# Side-chain replacements in a minibinder against a DUF2911 protein

The surface that the binder covers on its target, a DUF2911 domain-containing protein from Cytophagales, consists mostly of loops bearing charged and aromatic side chains, together with a hydrophobic helical stretch near the N-terminus. The binder has 82 residues in three helices. All structures and binding effects described here come from computational prediction, and none from experiment.

Target sequence: MKKPNFTHCSFLLALALLISTATFAQEEKPKSPPATATGEINGATITIDYHAPSARGRVIWGDLVPFGEVWRAGANDATTFETDKDIQIEGETLPAGKYSFFIIPGETESVFIFNSVAKQWGAYDYEESKDVLRVTIPSQQTSTMEEQLVYEVVDDGFEVRWEYGKGKAHIE

Starting binder: QLPKYLRLTDAEFEQRQQEVREAFAQSSAESQEAARKYIERHNRKLEEIRRKGGNSGKAKRAYTRLLRKSYQKLWTNLGIDL

In silico complex, binder last:
Amino acid sequence: MKKPNFTHCSFLLALALLISTATFAQEEKPKSPPATATGEINGATITIDYHAPSARGRVIWGDLVPFGEVWRAGANDATTFETDKDIQIEGETLPAGKYSFFIIPGETESVFIFNSVAKQWGAYDYEESKDVLRVTIPSQQTSTMEEQLVYEVVDDGFEVRWEYGKGKAHIE
Amino acid sequence: QLPKYLRLTDAEFEQRQQEVREAFAQSSAESQEAARKYIERHNRKLEEIRRKGGNSGKAKRAYTRLLRKSYQKLWTNLGIDL
Repeated sequence: MKKPNFTHCSFLLALALLISTATFAQEEKPKSPPATATGEINGATITIDYHAPSARGRVIWGDLVPFGEVWRAGANDATTFETDKDIQIEGETLPAGKYSFFIIPGETESVFIFNSVAKQWGAYDYEESKDVLRVTIPSQQTSTMEEQLVYEVVDDGFEVRWEYGKGKAHIE
Repeated sequence: QLPKYLRLTDAEFEQRQQEVREAFAQSSAESQEAARKYIERHNRKLEEIRRKGGNSGKAKRAYTRLLRKSYQKLWTNLGIDL
């Protein structure tokens, strides 16, 4: 399959994205609201701050969020994960601190990523060299559709759910 | 196998490009600014592929793959913000 003239493609990419902002009648679409999940596990206070996107009839896993690609696990600013004490996540130590949290979703396994650059917009500037911890967890499929992304801190870890997908990491 | 965005037909990719433009237009100032910086970086990468490889078949394939990946990244980041 052929693309438009090779010379023109890069110019049209940038120009097309900038021009379209002036001409649309806006539909009302709520922003992805900020949300916080918090809990205490073995004396450590866990705080997850995120913006909660909604599916809005879109296919999420494998489309909006492709498999095998790093995703900020939320909307707007990257999701942050904070603990006030050293904790064990899936048997690996995460030192006390505040981290940006990313996910590499997979069909059977997903990677939870804790990155030292806590404040980042989107996943555009993600640097793997700044990861502090990566843990691999099973990708779970739920029978109930979760329209809006949600995090929960539970007695033995934390979980994220969206659409038909769920991931849980154990904390001790 | 190849990611879904690399397996799109030309017509499906054109539709994805339109979806990205619409998402950009509806996005916040912060989302737009981050996307602009990304677009500028990736336009430089695309130009470098052309400059180094000219019109070779290898360069055209690399250009197409990067272009499609770039639009997918924009789709994911801008689309989620809506």

Each candidate is made from the incumbent, the best design so far, and compared with it. Replacements always refer to the binder.

## The aromatic patch and the hydrophobic stretch

The first candidate combines R50N and K73F. Binder Arg50 grazes the target's Ser10, and Lys73 rests against the target's Tyr124. The candidate ranks far lower and yields no reliable binding pose, so neither replacement can be singled out.

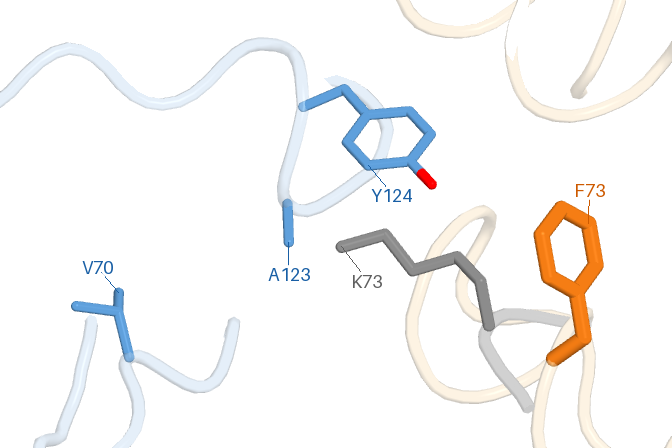
K73F near target Val70, Ala123 and Tyr124, with the old side chain gray, the new one orange and target residues blue. Dashes in these pictures mark polar contacts in a single prediction; the discussion ignores those that don't recur across predictions.

Y38D and Q72R come next. Binder Tyr38 lies against target Tyr124, while Gln72 hydrogen-bonds to the backbone of target Asp63 and touches Pro66. Predicted affinity decreases sharply, and again the binder cannot be placed with confidence. Trading a ring for a carboxylate near target Asp125 could be costly, as could the longer arginine.

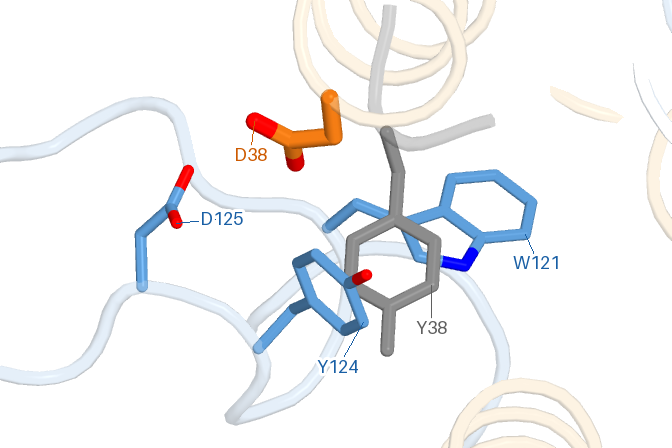
Y38D beside target Trp121, Tyr124 and Asp125.

Y38F removes only the hydroxyl from that same ring on target Tyr124. This candidate ranks higher and becomes the incumbent. Phenylalanine keeps the contact, suggesting that the ring does the work and the hydroxyl is dispensable.

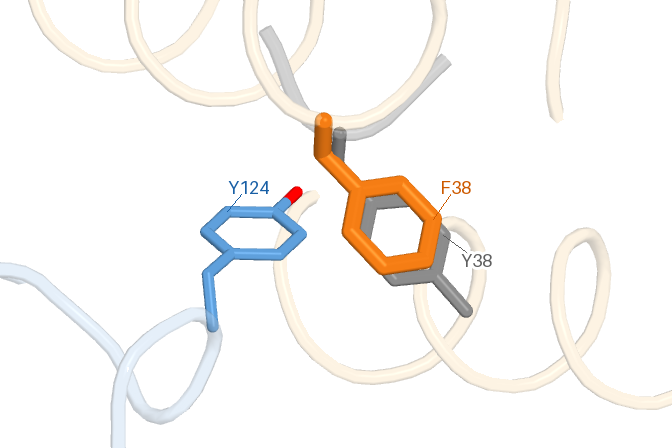
Y38F beside target Tyr124.

Y71Q is paired with L82W. Binder Tyr71 brushes target Leu12 and Leu13, and the backbone of Leu82 hydrogen-bonds to target Arg56. The pair ranks far lower, with no dependable pose. Either the lost aromatic ring or the added terminal bulk might be responsible.

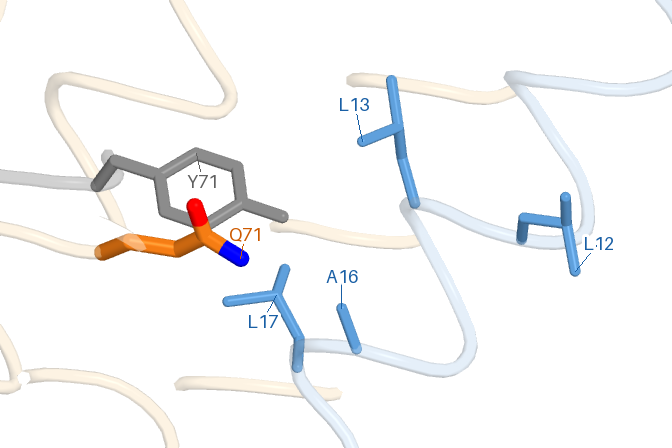
Y71Q near target Leu12, Leu13, Ala16 and Leu17.

F24Y and R41K alter a binder ring lying on target Leu17 and Ser20 and a salt bridge to target Asp125. Predicted affinity decreases. Lys41 keeps the bridge, but Tyr24 only skims target Leu18, and new contacts with target Ala14 and Leu15 do not compensate. Poorer ring packing or lysine's more limited hydrogen bonding could explain the decline.

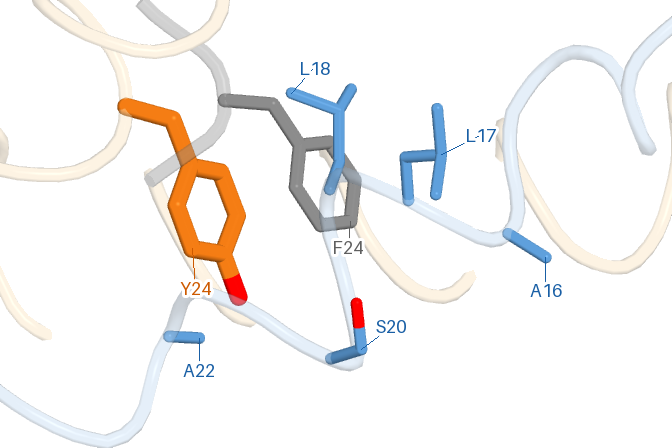
F24Y near target Leu17, Leu18 and Ser20.

## The third helix and its surroundings

F24Y returns, now with G79L and I80T. Besides Phe24's contacts with target Leu17 and Ser20, this concerns Gly79, whose backbone bonds to target Arg58, and Ile80, which nestles among target Pro53, Leu64, Trp71 and Ala75. The candidate ranks higher, and all three replacements are carried forward. Leu79 keeps the backbone bond and adds packing against target Leu64, while Thr80 retains target Pro53 and Ala75 and gains a backbone bond to Ser32. Tyr24 has no stable contact and some hydrogen bonds disappear elsewhere, so the gain plausibly arises at the helix end, though no replacement is isolated.

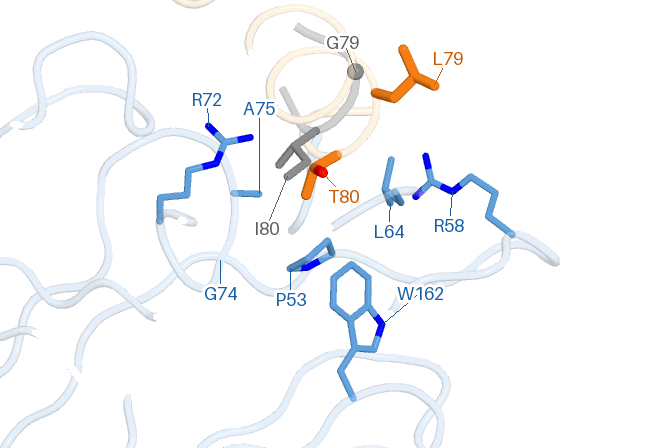
I80T and G79L among target Pro53, Arg58, Leu64 and Ala75.

Y63M replaces a binder tyrosine that has no persistent target contact in the incumbent. The ranking is essentially unchanged, and the incumbent stays. Met63 reaches target Phe11, but this apparently adds little.

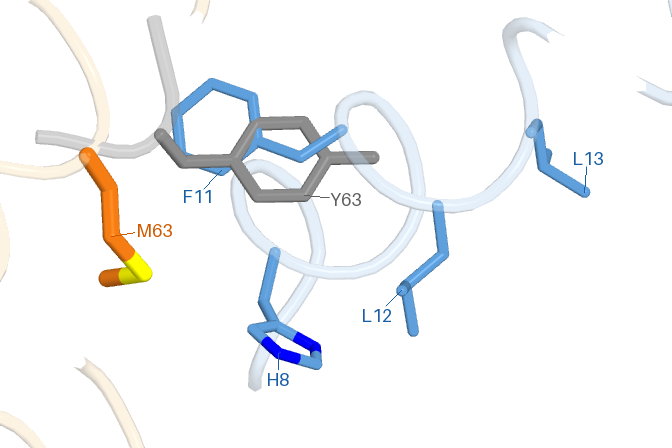
Y63M near target His8, Phe11, Leu12 and Leu13.

The next candidate carries Q26N, F38Y and L82P. Binder Gln26 barely reaches target Ala25, Phe38 sits on target Tyr124, and Leu82 makes its backbone bond to target Arg56. Predicted affinity holds level, and none is retained. Tyr38 keeps the ring contact, Asn26 remains peripheral, and Pro82 loses the bond. Binder Tyr5 regains a hydrogen bond to target Glu69, so gains and losses may cancel.

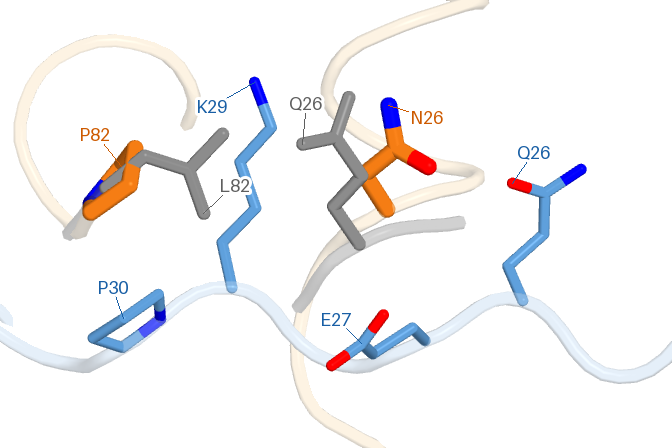
L82P and Q26N near target Gln26, Glu27, Lys29 and Pro30.

Y63W puts a larger ring in place of the unengaged binder Tyr63. It ranks about level with the incumbent, which stands. Trp63 touches target Ser10, to no evident benefit.

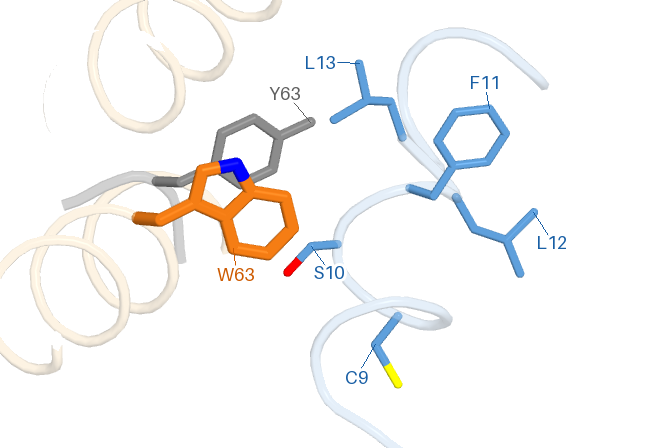
Y63W near target Cys9, Ser10 and Phe11.

Y63L gives the same uninvolved position a branched aliphatic side chain. The ranking again barely moves, and tyrosine stays. Leu63 finds no steady partner on the target, and together these variants suggest a position with little influence on the interface.

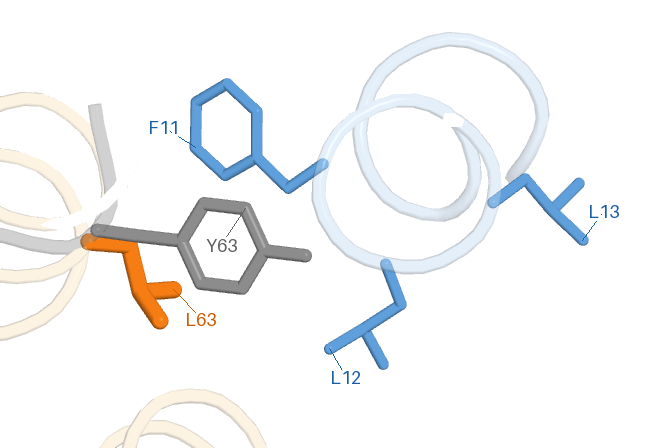
Y63L near target Phe11, Leu12 and Leu13.

## The loops around target Arg72 and Asp63

N55D accompanies N77Q. Binder Asn55 grazes target Phe6, while Asn77 lies against target Arg72 and Tyr124 and bonds to Arg72 through its own backbone. Predicted affinity increases, and both enter the incumbent. Gln77 keeps that bond and the Tyr124 contact, and now also touches target Gly122 and hydrogen-bonds to the backbone of Ala123. Since Asp55 has no lasting contact, glutamine's extra reach is the likelier cause.

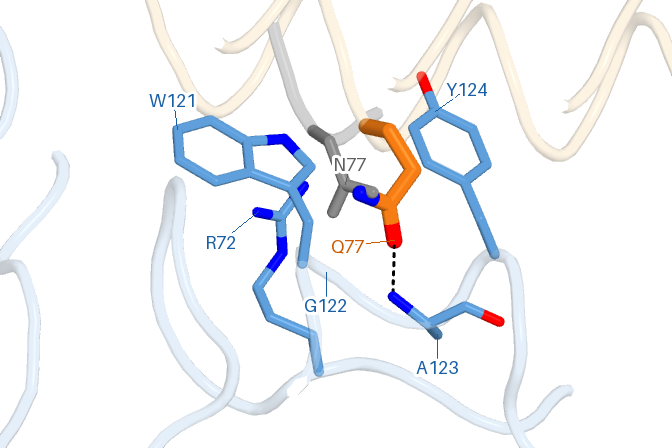
N77Q beside target Arg72, Gly122, Ala123 and Tyr124.

D81L replaces a binder aspartate that forms a salt bridge with target Arg72 and hydrogen bonds with target Ser32 and Asn76. The candidate ranks lower. Leu81 leans on target Ala75 and Asn76 but loses those polar links, and contacts of binder Gln77 and Leu79 lapse too. The carboxylate probably anchors this end of the helix in a way that hydrophobic packing cannot.

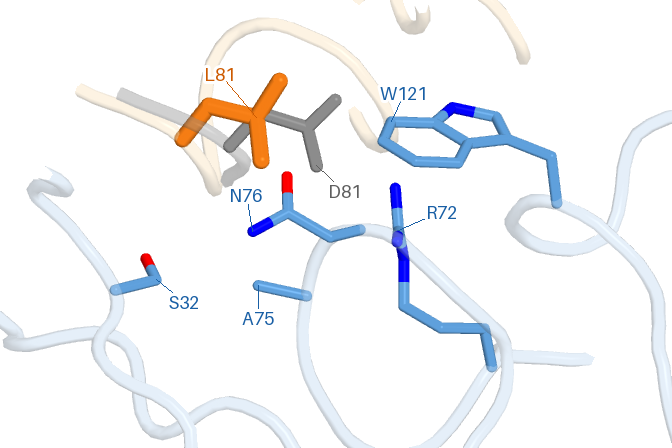
D81L among target Ser32, Arg72, Ala75 and Asn76.

N43E and W75R are introduced together. Binder Asn43 has no regular target contact, whereas Trp75 lies over target Asp63 and Leu64. The pair ranks higher and is kept. Glu43 bonds to the backbone of target Phe11 and touches Phe11 and Leu12. Arg75 forms a salt bridge with target Asp63 while still contacting Leu64, a sensible match between a long, positively tipped side chain and an acid beside a leucine. Either replacement may contribute.

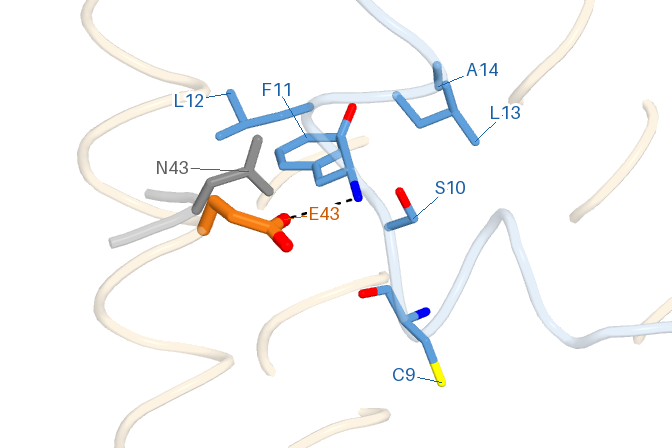
N43E near target Ser10, Phe11, Leu12 and Ala14.

## The binder's C-terminus and the interface margins

L82F changes the terminal residue, whose backbone bonds to target Arg56. Predicted affinity increases, making this the incumbent. Phe82 preserves the bond and lies against target Lys29. Binder Ala25, Gln26 and Glu30 also engage target Gln26, Lys29 and Lys31, respectively, while some contacts with target Phe11 and Leu12 fade. The ring may help settle the lysine-bearing loop against the binder.

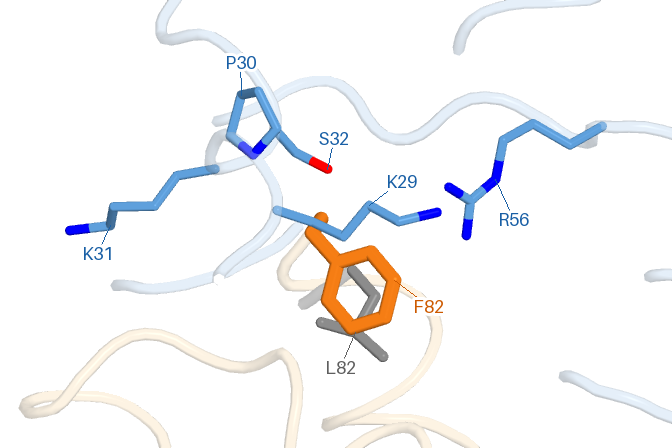
L82F beside target Lys29, Lys31, Ser32 and Arg56.

Y24F, D55G and F82L follow. Binder Tyr24 now touches target Leu18, Asp55 skims target Asn5, and Phe82 contacts target Lys29 and Arg56. This combination ranks lower. Phe24 still touches target Leu18 and Gly55 has no steady partner, but the newly gained contacts with the Lys29 loop vanish. That points to F82L, in agreement with the preceding candidate.

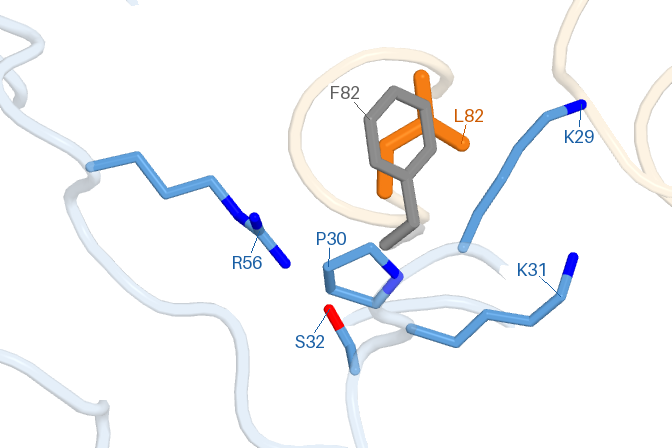
F82L beside target Lys29, Lys31, Ser32 and Arg56.

R50M removes the charge from a binder residue resting on target Thr7. Predicted affinity is much the same, and arginine remains. Met50 only brushes target Pro4, so neither the charge nor the original contact appears important.

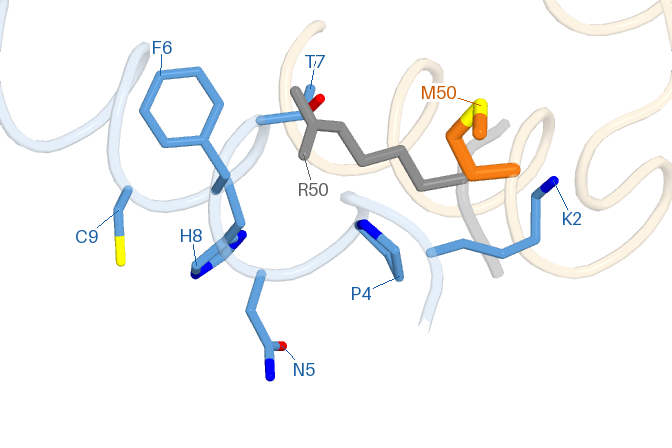
R50M near target Pro4, Phe6 and Thr7.

L46Y is combined with L74K. Binder Leu46 has no consistent target contact, and Leu74 presses against target Tyr124. The candidate ranks far lower. The pose shifts, Lys74 meets target Leu18 instead, and binder Tyr5 and Gln26 lose contacts. A charge in place of hydrophobic packing is a plausible cause, although Tyr46, still without a target partner, could disturb the binder's fold.

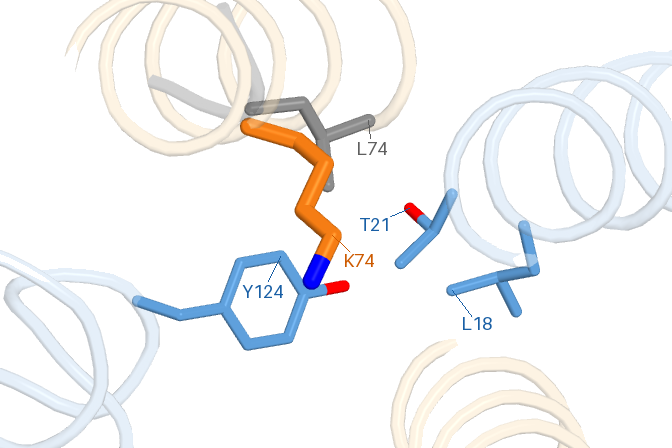
L74K near target Leu18, Thr21 and Tyr124.

## The interface as a whole

The best design is the L82F candidate, which carries F24Y, Y38F, N43E, N55D, W75R, N77Q, G79L, I80T and L82F. It ranks far higher than the starting binder, and its interface is predicted with confidence.

Final binder: QLPKYLRLTDAEFEQRQQEVREAYAQSSAESQEAARKFIERHERKLEEIRRKGGDSGKAKRAYTRLLRKSYQKLRTQLLTDF

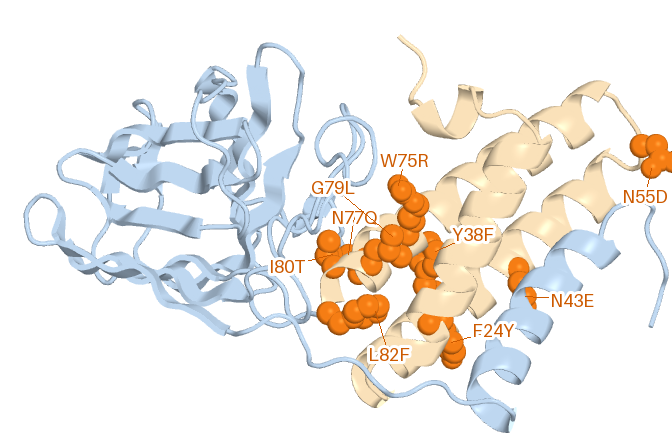
The whole final complex, with the target pale blue, the binder pale orange and side chains that differ from the start as orange spheres.

The predictions favor a binder that surrounds target Tyr124 with nonpolar surface, supplied by a ring at position 38, preferably phenylalanine, by Leu74 and by the stem of Lys73. They also favor complementary charges: binder Asp81 against target Arg72, Arg41 against target Asp125, and Arg75, alongside Lys4 and Arg16, against target Asp63. The end of the third helix is best served by Gln77 reaching the target's backbone, Leu79 and the compact Thr80 near target Leu64, and Phe82 against target Lys29. Of these preferences, only those at 38, 81 and 82 rest on single replacements.

Binder position 63 tolerates varied hydrophobic side chains, and position 50 accepts methionine. The predictions argue against a hydrophobic substitute for Asp81 and, less directly, against charges at 38 or 74. Phe73, Arg72, Gln71 and Trp82 in the binder also warrant caution, since each appears only in a paired replacement that leaves no reliable pose.